Interviewer: The target is L-dopachrome isomerase, with this sequence: MPVIHTHVSTPLSAEQRERIKTAYGQAITAVPGKSEGWLMCPFESDMPIYFAGDDSKPAAYVEVNVFGSDVPRSAWEQLTQSIMKALNEELGIPNDRTYIRYTATTDWGWNGSNF

The starting design is a 73-residue minibinder: SEEEEDEELYEAMSAIFAPMEDAALKMKNKKLRRLAMRIVNRMTSAFNRAYDERVERRKGKKGKKGKKGKKKQ

Where does it sit?

Designer: Two binder helices lie across a site made mostly of target loops. These present Met1, the stretch from Pro32 to Lys34, the aromatic residues Trp38, Trp110 and Phe115, and a largely polar run from Gly68 to Pro72, just after Phe67. All structures and binding effects here come from computed models of the complex, with nothing measured.

Interviewer: With that design as the baseline, does a variant with Lys26 to Gly, Arg38 to Tyr and Tyr51 to Phe gain or lose affinity?

Designer: Neither; predicted affinity is conserved, so the baseline stays. In helix 1, Gly26 gives up a marginal touch on target Trp38. In helix 2, position 38 has no steady partner either way, while Phe51 rests against target Pro72, which the tyrosine only grazes.

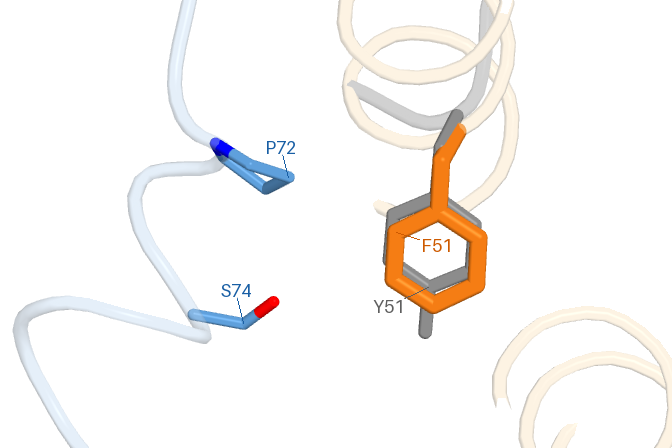
Tyr51 to Phe near target Pro72 and Ser74, with the old side chain gray, the new one orange and target residues blue. Throughout, dashed lines are the polar contacts of just the one model drawn; the text goes by what most predictions agree on, which may be fewer bonds.

Interviewer: Would Asn41 to Asp, in helix 2, compromise the binder's hold?

Designer: Unlikely; the hold is predicted to tighten, and this becomes the baseline. Both residues hydrogen-bond to the backbone and side chain of target Ser69, while packing shifts from target Phe67 and Gly68 to Gly68 and Ser69. A carboxylate may accept those bonds better in this setting, but such similar contacts don't clearly explain the gain.

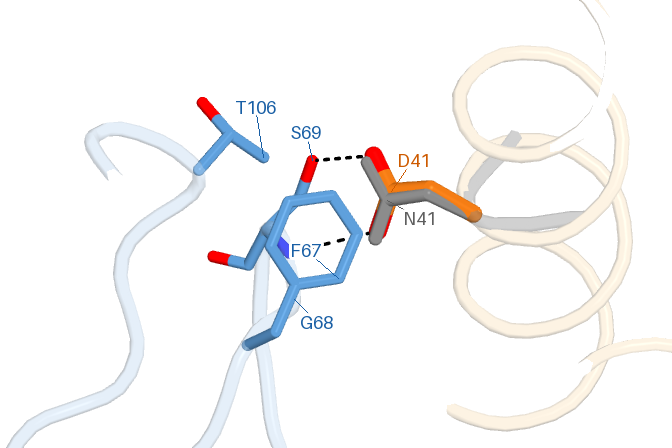
Asn41 to Asp beside target Phe67, Gly68, Ser69 and Thr106.

Interviewer: Which direction does binding move with Ser45 to Asn, one turn along?

Designer: Downward, in the prediction. Ser45 hydrogen-bonds to target Asp70, whereas asparagine only skims the loop. Binder Asn48 also loses a hydrogen bond to that aspartate, and binder Arg49 its salt bridge, so the longer side chain seems to upset a shared polar network. Serine stays.

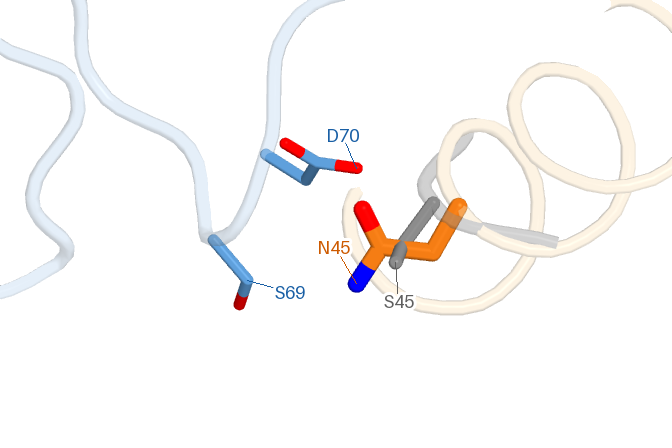
Ser45 to Asn beside target Ser69 and Asp70.

Interviewer: What is the expected affinity change for Ala18 to Gln, Glu21 to Leu and Asn48 to His together?

Designer: A large decrease, and the variant is dropped. The binder can't be placed reliably, so its new contacts are unknown. In the baseline, Ala18 lies against target Gly33, Glu21 bonds to target Met1 and Lys34, and Asn48 bonds to target Asp70. Added bulk or a lost charge pair could hurt, but no single mutation can be blamed here.

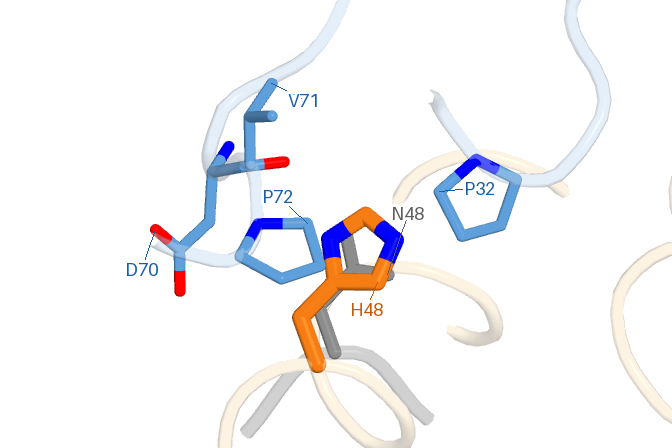
Asn48 to His with target Pro32, Asp70, Val71 and Pro72.

Interviewer: Does the Asn48 to Ser variant gain or lose affinity?

Designer: It gains predicted affinity and becomes the baseline. Serine gives up the hydrogen bond to the side chain of target Asp70 but keeps the one to its backbone. It also nestles against target Asp70 and Val71 as well as Pro72, and binder Ser45 gains packing against that aspartate. A smaller residue probably lets helix 2 fit the loop more closely, although binder Arg33 and Thr44 each lose a contact.

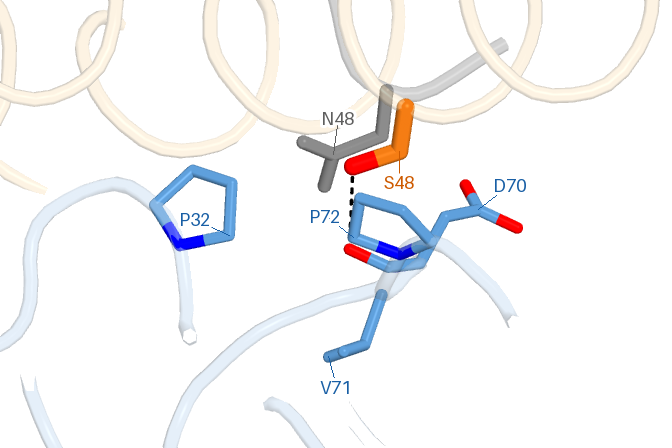
Asn48 to Ser with target Pro32, Asp70, Val71 and Pro72.

Interviewer: Would Ser14 to Ala, Pro19 to Val and Glu56 to Asp compromise the hold?

Designer: Unlikely; the modelled hold tightens, and all three join the baseline. In helix 1, Ser14 hardly reaches the target, whereas Ala14 sits against target Pro32 and makes a backbone-to-backbone hydrogen bond with Gly33. Position 19 has no steady contact either way, though removing proline may regularize the helix. In helix 2, Asp56 forms a salt bridge with target Arg73 that Glu56 lacks, and binder Asp52 gains one too. The credit can't be divided among the mutations.

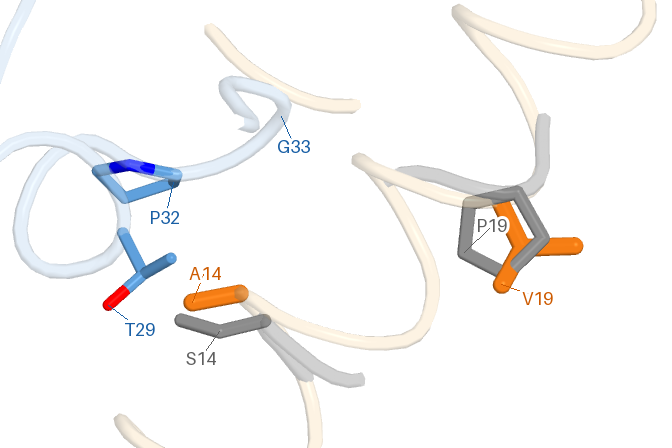
Ser14 to Ala and Pro19 to Val, with target Thr29, Pro32 and Gly33.

Interviewer: Which way does binding move with Asp22 to Glu, Arg34 to Lys and Asp41 to Ser?

Designer: Sharply downward, by prediction, so the baseline stands. Glu22 preserves the hydrogen bond to target Trp38, and Lys34 the contact with target Phe115. Ser41, however, loses the bonds to target Ser69, and binder Tyr10 and Glu21 shed contacts too. Serine may be too short at 41, but it isn't tested alone.

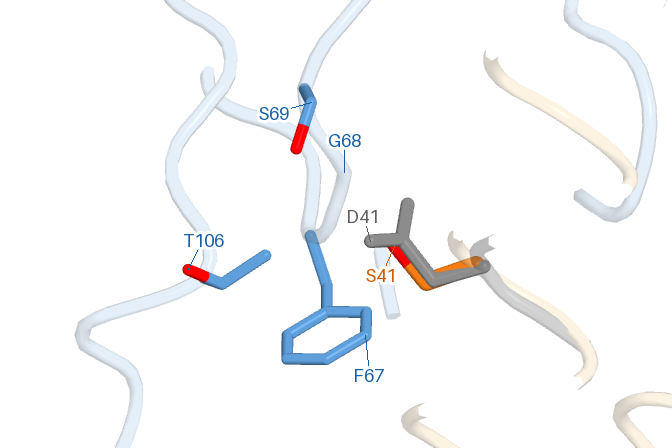
Asp41 to Ser beside target Phe67, Gly68, Ser69 and Thr106.

Interviewer: What affinity change is expected from Glu21 to Asn, Asp41 to Val and Tyr51 to Arg?

Designer: None to speak of, and the baseline stays. Asn21 loses the salt bridge to target Lys34 and the bond to Met1. Valine trades the bonds to target Ser69 for packing against Phe67, Gly68 and Thr106, while Arg51 meets target Pro72 and hydrogen-bonds to Ser74. Gains may offset losses, which suggests that position 41 can also work through nonpolar contact.

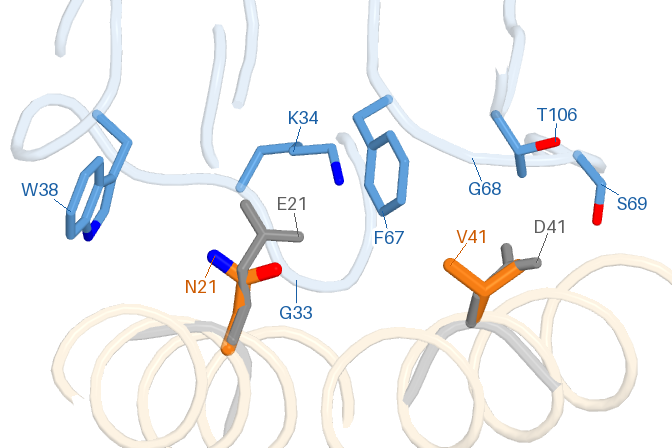
Asp41 to Val and Glu21 to Asn, with target residues including Lys34, Phe67, Ser69 and Thr106.

Interviewer: Does a variant with Leu25 to Val, Arg38 to Trp and Arg49 to Lys gain or lose affinity?

Designer: It loses predicted affinity and is set aside. Leu25, in helix 1, spans target Met1, Trp38, Trp110 and Phe115, and the shorter valine no longer reaches Phe115. The binder's new tryptophan finds no steady partner, and Lys49 keeps the salt bridge to target Asp70. Poorer filling of the aromatic patch is a plausible cause, though not an isolated one.

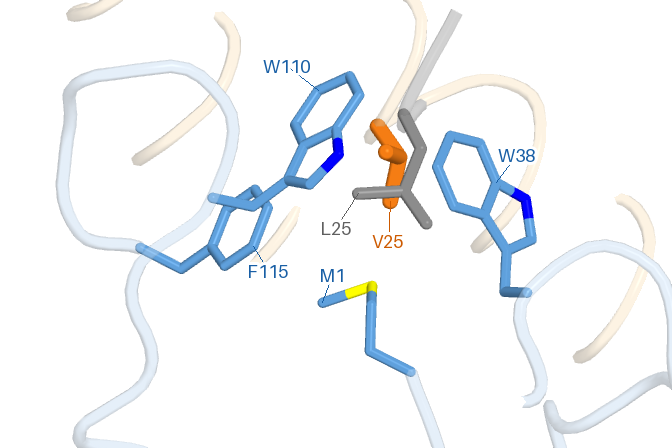
Leu25 to Val among target Met1, Trp38, Trp110 and Phe115.

Interviewer: Would Ala14 to Asp compromise the hold?

Designer: Yes, the prediction is a weaker hold, so alanine stays. Aspartate still touches target Pro32 and bonds to the Gly33 backbone, but the backbone-to-backbone bond is gone, and binder Thr44 loses contact with that proline. This close approach probably suits a small, uncharged side chain better.

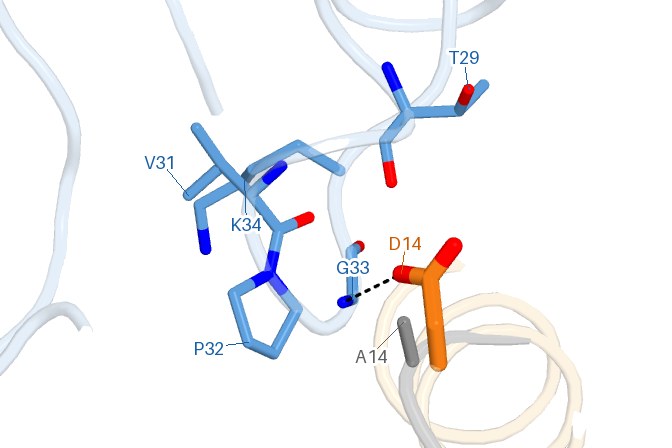
Ala14 to Asp beside target Thr29, Val31, Pro32, Gly33 and Lys34.

Interviewer: Which direction does binding move with Tyr10 to Pro?

Designer: Downward in the model, so tyrosine is kept. It hydrogen-bonds to the backbone of target Ala30 and lies across Ala30, Pro32 and Pro72, bridging two parts of the site. Proline keeps none of those contacts and, lacking a backbone NH, may also disturb helix 1.

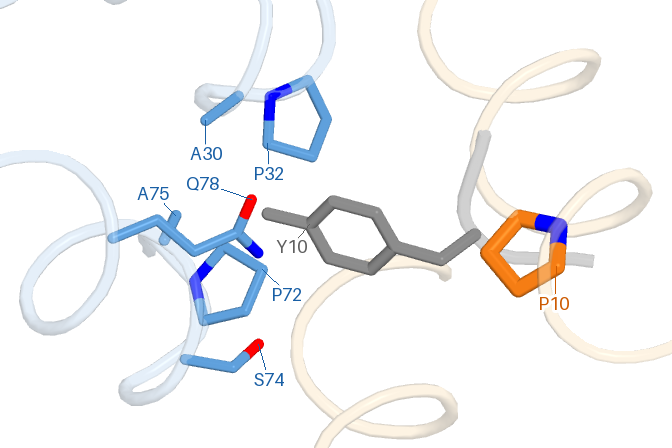
Tyr10 to Pro, with target residues including Ala30, Pro32 and Pro72.

Interviewer: What is the expected affinity change for Asp41 to Asn, restoring the starting residue?

Designer: Essentially none, and aspartate stays. Asparagine keeps the bonds to target Ser69 and regains contact with Phe67, while binder Ser45 switches from the side chain of target Asp70 to its backbone. Aspartate's earlier advantage doesn't show in this background, so the charge itself seems dispensable.

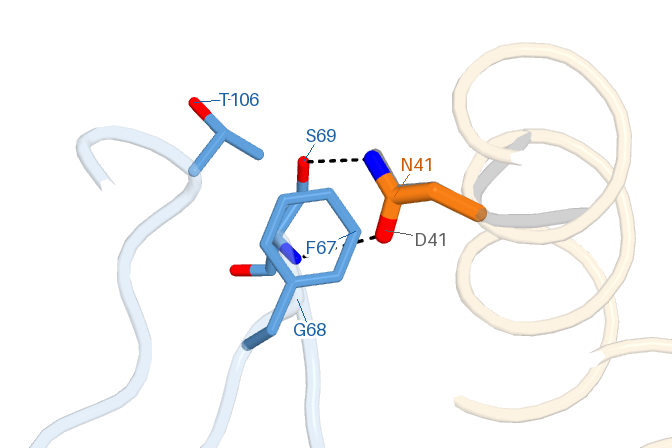
Asp41 to Asn beside target Phe67, Gly68, Ser69 and Thr106.

Interviewer: Does the Arg38 to Lys variant gain or lose affinity?

Designer: Neither; computed affinity is conserved, and the baseline is unchanged. Arginine merely brushes target Phe115, and lysine has no lasting contact. That fits a peripheral position, where exchanging one positive side chain for another matters little.

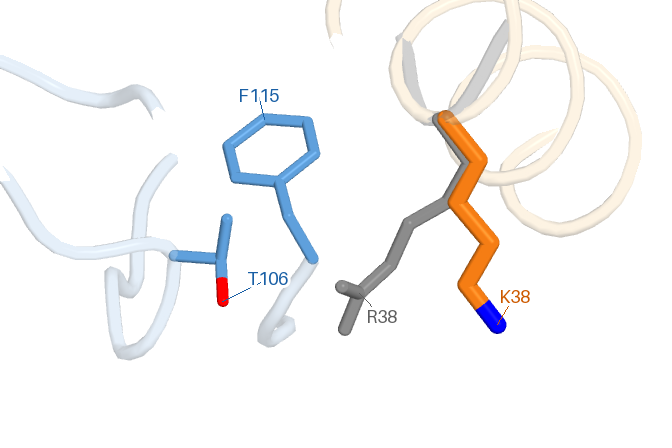
Arg38 to Lys near target Thr106 and Phe115.

Interviewer: Would Tyr10 to Thr, Ala14 to Ser and Asp41 to Asn compromise the hold?

Designer: Yes, it is predicted to loosen, so none is kept. Thr10 loses the tyrosine's contacts, and Ser14 leaves target Pro32 and Gly33 for a bond to the Thr29 backbone. Asn41 still bonds to target Ser69 and is neutral on its own, which points to the helix 1 mutations without separating them.

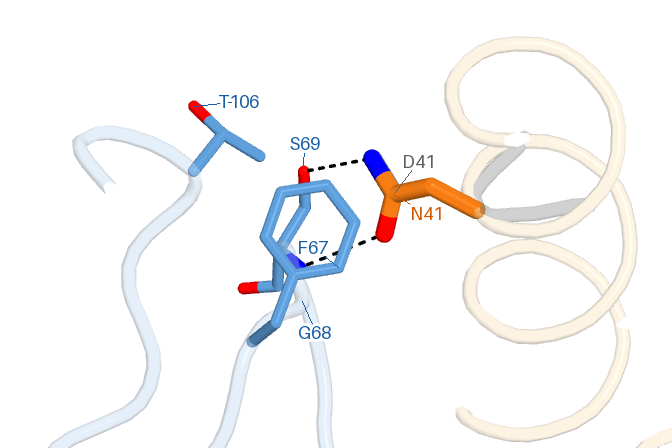
Asp41 to Asn with target Phe67, Gly68, Ser69 and Thr106.

Interviewer: Which way does binding move with Ser48 to His?

Designer: Steeply downward, in the prediction, so serine stays. Histidine itself is well connected, bonding to target Asp70 and touching Pro32, Val71 and Pro72. But binder Ser45 and Arg49 lose their packing against target Asp70, and binder Asp52 loses its bond to the backbone of target Arg73. The ring probably props helix 2 away from the loop, costing its neighbors more than it adds.

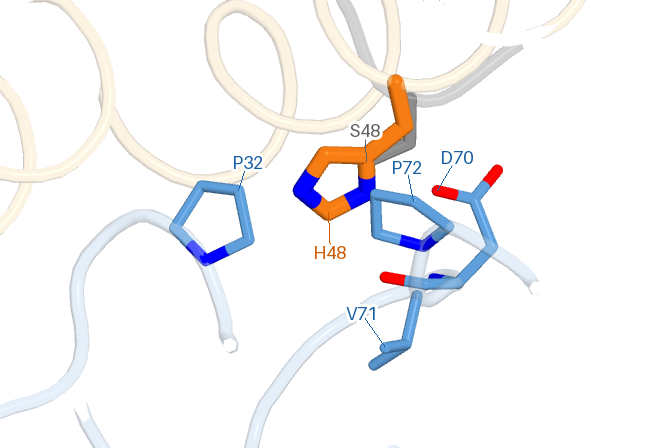
Ser48 to His with target Pro32, Asp70, Val71 and Pro72.

Interviewer: What affinity change is expected for Met37 to Trp, in helix 2?

Designer: A decrease, so methionine remains. It fits against target Phe67 and Phe115, and tryptophan extends that reach to Gly68 and Thr106. Yet binder Leu25 loses target Trp110, and binder Arg49 loses packing against target Asp70. The rigid ring may shift the surrounding interface where flexible methionine adapts to it.

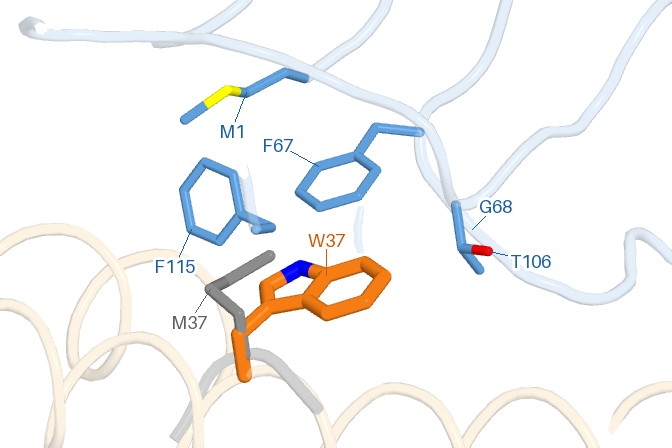
Met37 to Trp among target Met1, Phe67, Gly68, Thr106 and Phe115.

Interviewer: Which design comes out best overall?

Designer: The one carrying Ser14 to Ala, Pro19 to Val, Asn41 to Asp, Asn48 to Ser and Glu56 to Asp. It is predicted to bind far better than the start, and its interface is modelled with confidence.

Its sequence is: SEEEEDEELYEAMAAIFAVMEDAALKMKNKKLRRLAMRIVDRMTSAFSRAYDERVDRRKGKKGKKGKKGKKKQ

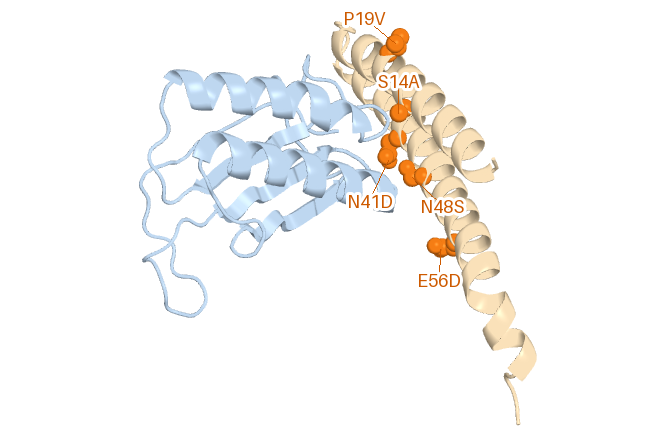
The whole final complex, with the target pale blue, the binder pale orange and side chains that differ from the start as orange spheres.

Interviewer: What does this target want from a binder?

Designer: On helix 1, the predictions favor tyrosine at 10, bridging target Pro32 and Pro72, and a small alanine at 14 beside target Gly33. They also lean toward leucine at 25 in the aromatic patch, though that rests on a combined variant. Binder Glu21 pairs with target Lys34, but its loss can apparently be offset.

On helix 2, they favor flexible, nonpolar methionine at 37, and aspartate or asparagine at 41 to bond with target Ser69, with valine tolerated in one combination. Small serines at 45 and 48 suit the loop around target Asp70. The best model also pairs a positive residue at 49 with that aspartate, and acidic residues at 52 and 56 with target Arg73. Binder positions 26, 38 and 51 look more permissive.

The predictions argue against removing the ring at 10, putting aspartate at 14, or adding bulk at 37, 45 and especially 48. On this surface, a larger side chain can gain contacts of its own while its neighbors lose theirs.